# Side-chain preferences of a minibinder against the UPF0102 protein DDZ84_06340

An arginine at the end of a β-strand marks the binding site on DDZ84_06340, a UPF0102 protein from unclassified Bacillota. The structures and binding outcomes described here were predicted by a computational model, and none was measured.

Target sequence, possibly a single domain: MQAQDIGRAGEALAREYLASIGYEILECNLRLGRGEIDILACDGEALVVVEVKTRCSAAFGRPEEQLTADKLRTLHRLAARVSAANPGAPVRVDVVAVMADAASGGSLVGAALTHLRGVMV

Starting 93-residue minibinder: MSILEVAIEVGEELAKRLGLVVITDSNERSGGYKGEVMIVVLDKSNNVLIRIRVKEDEDGSPVFEIYDPKSKKSYEVNSKDDAIKLVISLVRR

Predicted structure:
């Protein structure tokens, strides 16, 4: 399975999961200046900047390796821009980490999805 | 190892062993919890097969509260390995 296909499958699973728990998906791959938000969603009154990280369990590497302090600062700068454009709406950053087994071709089989809500720097 | 880290490990092992989607949610709002992590095992139709609440006892050790909606029974175990074994047996029964 190609890395691009795993990433696309992980983003699709993240969108399905978020919708299933009542988030409203507003935008995917939203460009804000030089940055990009993987998923912009609503959770009730809150706007949520969602970062999606996908890893295949057959490869050595864990989703948490991609949550550096620098990445979190970038996500919060994007959240600040969302906040400025939407006065009065609470804004937060969530991370969805997907660890998947690549055993069934282009399908995510045995996917472990971790939802980290309200991640701080 | 934090409760969140333990819960993530359990969720990953269950997803691998069962071939199902497993959700680990750090959300204090999804279960009304403080200091708890929720794990949900889904069937292929996205129905809940098993729900696990991972919390700390008075000594800071993890406690796994496992709810089986099919039988409407709850179980409590005090180790990651026992939690994994019980959930697998409940799903495969």
């Amino acid at each position: 399975m190609q890395a691009q296909d795993i990433g696309r499958a992980g983003e699709a699973l993240a969108r399905e999961y978020l919708a299933s728990i009542g988030y409203e998906i507003l935008e995917c791959n939203l460009r804000l200046g030089r940055g990009e938000i993987d998923i912009l969603a609503c959770d009730g009154e809150a706007l949520v900047v969602v970062e999606v990280k996908t890893r295949c369990s057959a490869a050595f590497g864990r989703p948490e390796e991609q949550l550096t302090a620098d990445k979190l600062r970038t996500l919060h700068r994007l959240a600040a821009r969302v906040s400025a454009a939407n006065p009065g709406a609470p804004v937060r950053v969530d991370v969805v980490a997907v660890m998947a087994d690549a055993a069934s071709g282009g399908s995510l089989v045995g996917a472990a999805l971790t939802h980290l809500r309200g991640v701080m720097v | 190892m934090s409760i969140l880290e333990v819960a993530i490990e359990v969720g990953e092992e269950l997803a691998k062993r069962l071939g199902l989607v497993v959700i680990t949610d750090s959300n204090e709002r999804s279960g009304g919890y403080k200091g708890e992590v929720m794990i949900v095992v889904l069937d292929k139709s996205n129905n809940v097969l098993i729900r696990i609440r991972v919390k700390e006892d008075e000594d800071g050790s993890p406690v796994f509260e496992i709810y089986d909606p099919k039988s409407k029974k709850s179980y409590e175990v005090n180790s990651k390995d026992d939690a994994i074994k019980l959930v697998i047996s409940l799903v495969r029964r």

That arginine, R117, formed a salt bridge with binder D25. The binder's first strand paired through V22 and V24 with the backbone of target A111, L113 and H115. Its first helix laid L4, I8, E12 and A15 across target L116, T114, M99, A112 and G110. Each candidate was built on, and compared with, the best design so far, called the template. All substitutions were in the binder.

1. G19→R with T24→V was predicted to strengthen binding. Valine kept the strand's backbone bonds to target L113 and H115 and added packing on T114, plausibly helped by a methyl replacing the hydroxyl. In the preceding loop, arginine rested against target V109, which glycine had only grazed. Both were carried forward.

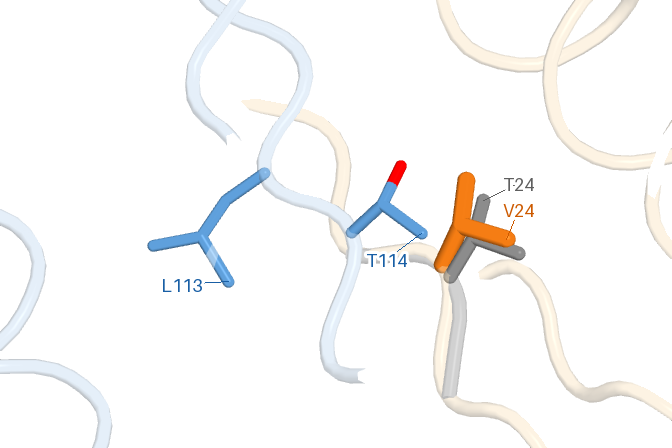
T24→V beside target L113 and T114, with the old side chain gray, the new one orange and target residues blue. Dashes in these pictures mark polar contacts in a single prediction; some don't hold up in repeat predictions, and the text doesn't count them.

2. K16→Q with V22→T reduced predicted binding. Glutamine hydrogen-bonded to target D101, where lysine had packed, but removed a complementary charge. Threonine preserved the backbone bonds to target A111 and L113 while making the strand more polar. Either change could have been responsible.

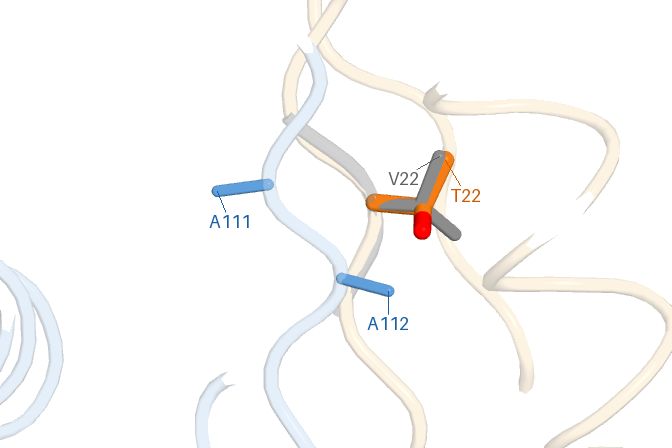
V22→T beside target A111 and A112.

3. G11→A, S26→D, N46→K and A83→F together improved predicted binding. On the third strand, lysine turned a hydrogen bond with target E16 into a salt bridge. Loop residue D26 kept its backbone pairing with target H115, gave up serine's additional bond there and packed on L116. Binder L20 gained a backbone bond to target A111, while A11 remained marginal and F83 made no lasting contact. All four entered the template.

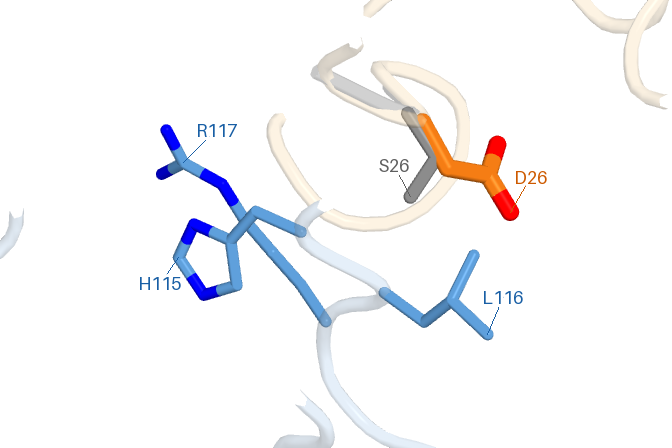
S26→D with target H115, L116 and R117.

4. V21→L, V22→S, D26→F and K46→H were expected to give a much weaker binder. Leucine packed on target L13 and A111, and F26 added a backbone bond to target R117, but histidine lost the salt bridge to target E16. That loss, or the smaller, polar serine in the still-paired strand, may have outweighed the gains.

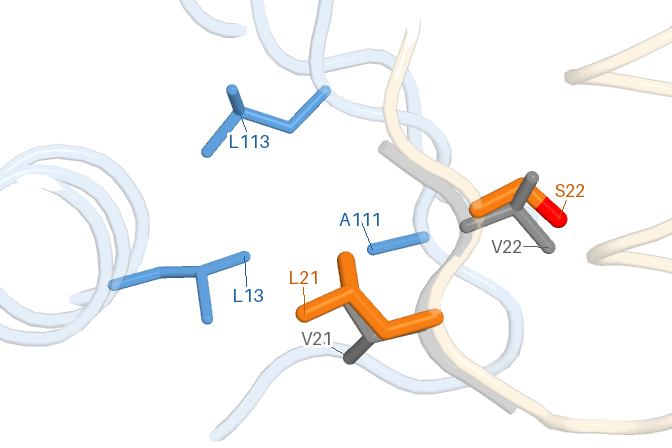
V22→S and V21→L with target L13, A111 and L113.

5. The candidate with E5→D, R29→N, K46→G and S74→T scored below the template. Asparagine bonded to the backbone of target R117 in place of arginine's packing, and positions 5 and 74 stayed off the interface. Glycine removed the salt bridge to target E16, the likeliest cost.

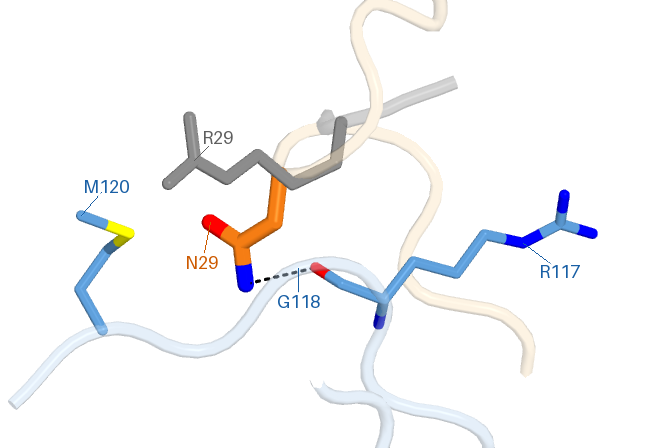
R29→N near target R117, G118 and M120.

6. I8→E, L20→R, V24→S and D25→K sharply reduced predicted binding, and the binder could not be placed reliably. Polar groups replaced I8 and V24, which had packed on target T114. Lysine also put a positive charge where aspartate had paired with target R117, suggesting repulsion.

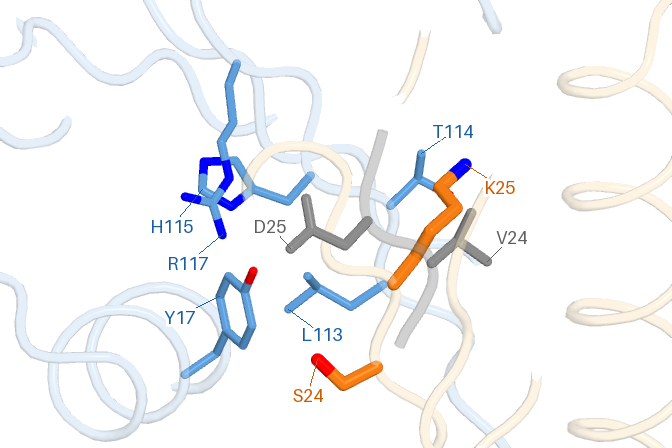
V24→S and D25→K, overlaid on the template's pose, with target L113, T114, H115 and R117.

7. With A11→W, V21→I and V22→I, the candidate scored far below the template. Its binding mode was uncertain. Tryptophan may have been too bulky for a helix position where alanine just reached target A112, although the enlarged strand residues could also have contributed.

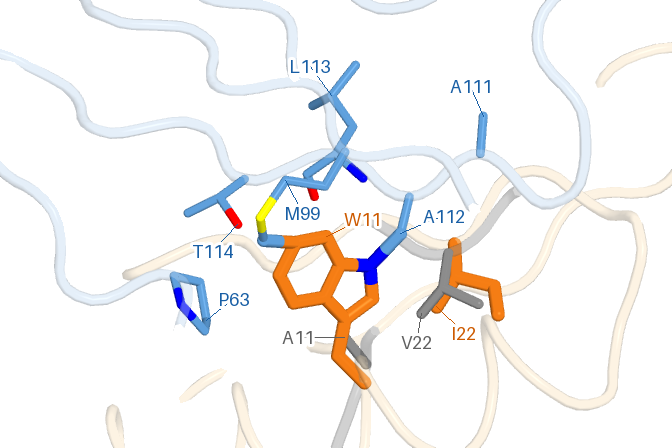
V22→I and A11→W near target M99, A111, A112 and L113.

8. A11→E, L20→I, V22→I and D25→G were predicted to weaken binding greatly, and no dependable complex emerged. Glycine could not maintain the salt bridge to target R117 and probably loosened the strand, while glutamate introduced charge at a position near nonpolar target A112.

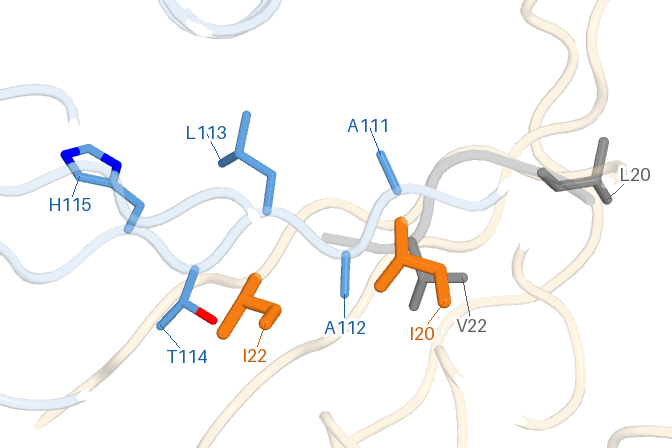
V22→I and L20→I, overlaid on the template's pose, along target A111 to H115.

9. E28→G with V40→A left predicted binding essentially unchanged. Neither the loop position nor the second-strand position steadily touched the target, before or after. The backbone bond from binder L20 to target A111 disappeared without evident cost. The template was retained.

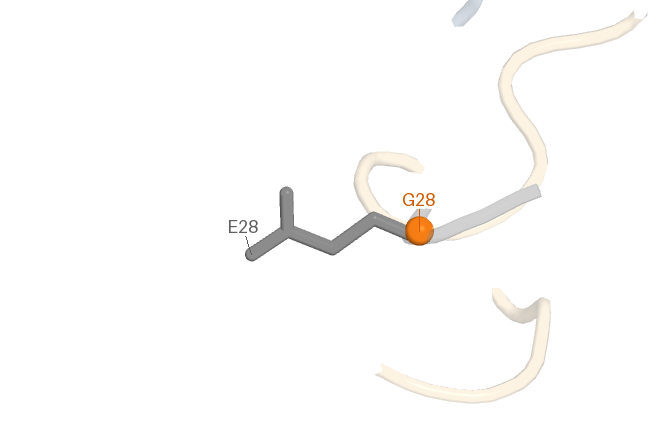
E28→G, with no target residue close enough to draw.

10. I8→L, E12→T, A15→Q and D25→S strongly reduced predicted binding, leaving the binder's placement unresolved. Alanine had fitted against target G110, A111 and A112, where glutamine may have lacked room. The candidate also altered neighbouring helix contacts and removed the charge that had paired with target R117.

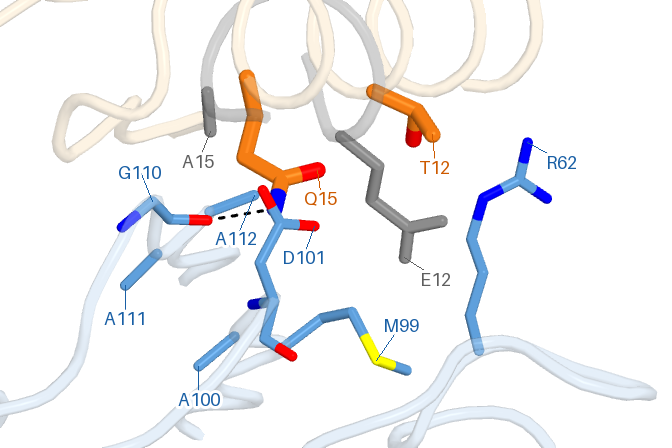
A15→Q and E12→T near target R62, M99, G110 and A112.

11. R19→Y with R29→V was expected to make a far weaker binder. Tyrosine lost arginine's packing on target V109 and only skimmed G110 and A111, whereas valine touched target R92 as well as R117. The binder shifted, and its helix gained contact with target R62 but drew away from G110 and D101, possibly explaining the decline.

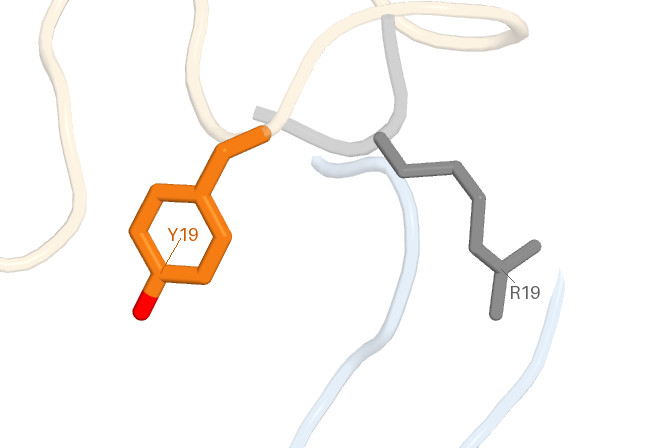
R19→Y, with the earlier binder overlaid on the new pose and no target residue near enough to draw.

12. L20→Y, I23→Y and S30→E scored far below the template. Y23 packed on target Y17 and L113, as isoleucine had. The damage may instead have lain in the loops, where Y20 lost the backbone bond to target A111, R19 left target V109 and E30 no longer touched target R117.

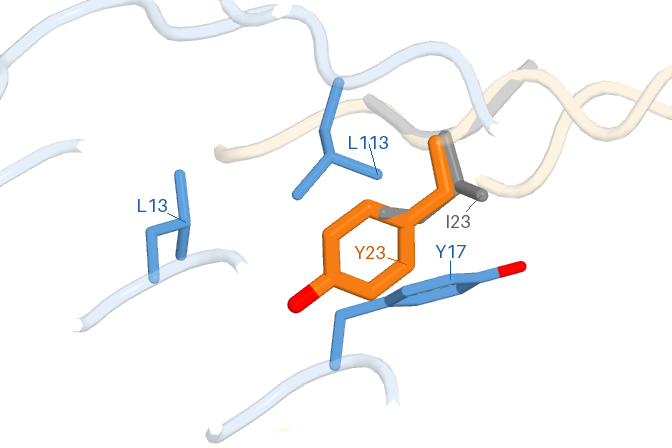
I23→Y with target L13, Y17 and L113.

13. Predicted binding fell steeply with E12→D, A15→T, K16→A and L20→I. Aspartate formed a salt bridge with target R62 but abandoned M99 and A112, and alanine scarcely reached target D101. T15 and I20 kept their predecessors' contacts. The new charge pair apparently could not offset the lost helix packing.

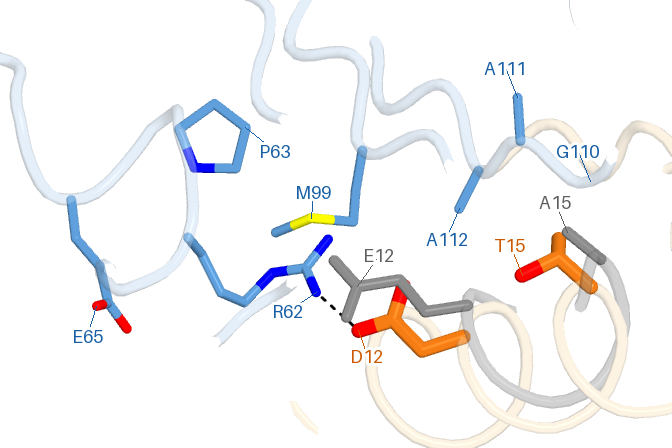
A15→T and E12→D near target R62, M99, G110 and A112.

14. A7→S, E12→I and E28→G were predicted to strengthen binding. Isoleucine packed on target M99 and A112 and also reached R62, as binder I8 now did. Binder D26 gained a bond to the backbone of target R117. S7 made no lasting contact and G28 only a glancing one, so nonpolar packing at position 12 was the likeliest cause, though it was not tested alone. All three were kept.

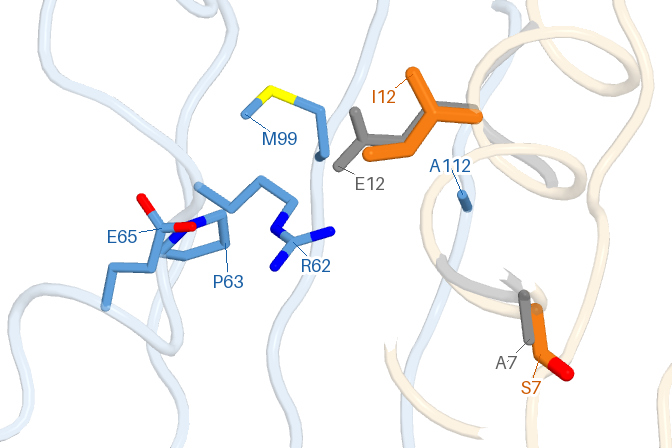
E12→I and A7→S near target R62, M99 and A112.

15. E5→G, A15→M and L20→A markedly reduced predicted binding. Methionine extended to target M99 and D101, but binder I12 lost target A112 and binder K16 lost D101, suggesting that the larger residue displaced its neighbours. Contacts at positions 5 and 20 were unchanged.

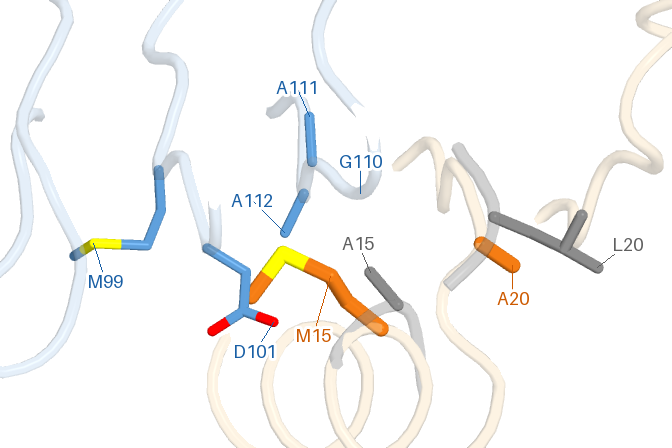
A15→M and L20→A with target M99, D101 and G110 to A112.

16. E5→Q, I8→F and V22→P were expected to yield a much weaker binder. Proline, lacking an amide hydrogen, lost the strand's bond to target A111. The binder shifted, with phenylalanine lying on target P63, M99 and A112 rather than R62 and T114, while Q5 stayed peripheral. Disrupted pairing and added bulk were both plausible causes.

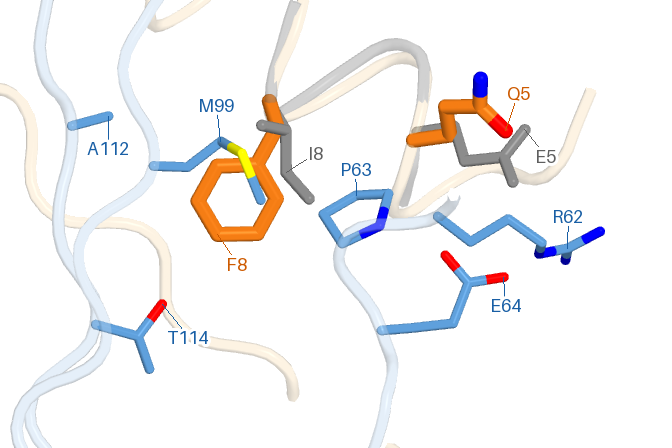
I8→F and E5→Q near target R62, P63, M99 and T114, with the earlier binder overlaid on the new pose.

17. I8→V, S30→G, K46→G and V63→I were predicted to weaken binding. The shorter valine kept target T114 but lost R62, and the glycines gave up packing on target V119 and the salt bridge to E16. Position 63 remained off the interface. Any of these losses could have mattered.

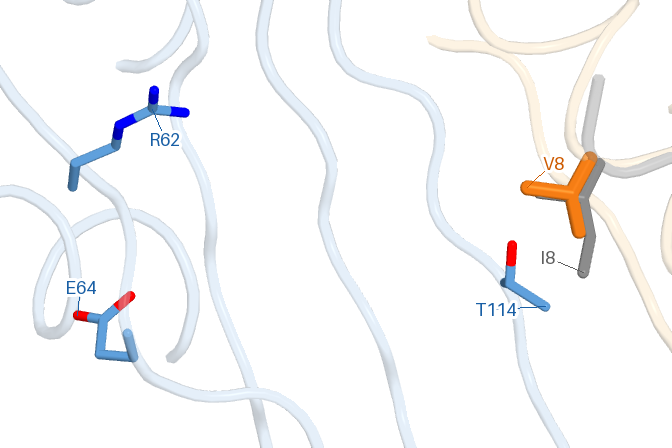
I8→V with target R62, E64 and T114.

Candidate 14, which also carried the substitutions of candidates 1 and 3, was the best overall and was predicted to bind far better than the starting design.

Final sequence: MSILEVSIEVAIELAKRLRLVVIVDDNGRSGGYKGEVMIVVLDKSKNVLIRIRVKEDEDGSPVFEIYDPKSKKSYEVNSKDDFIKLVISLVRR

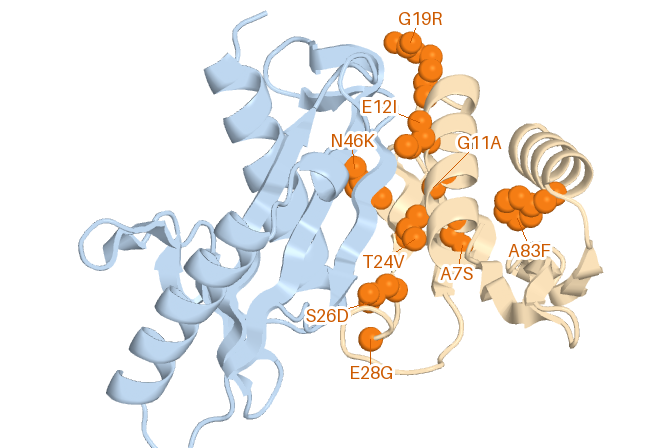
The final complex, with the target pale blue, the binder pale orange and side chains that differ from the start shown as orange spheres.

The predictions favored a nonpolar binder strand, V22, I23 and V24, paired along target A111 to H115. Beside it, they favored a helix with L4 on target L116, medium-sized hydrophobic I8 and I12 over target T114, R62, M99 and A112, and a small A15 against target G110 to A112. Around this core, binder D25 and K46 formed salt bridges with target R117 and E16, while binder K16, R19 and L20 met target D101, V109 and A111.

Because substitutions came in groups, each preference remained an inference. The predictions argued against polar residues or proline at binder position 22, anything larger than alanine at 11 or 15, replacing I8 or L20, and removing the charges at 25 or 46.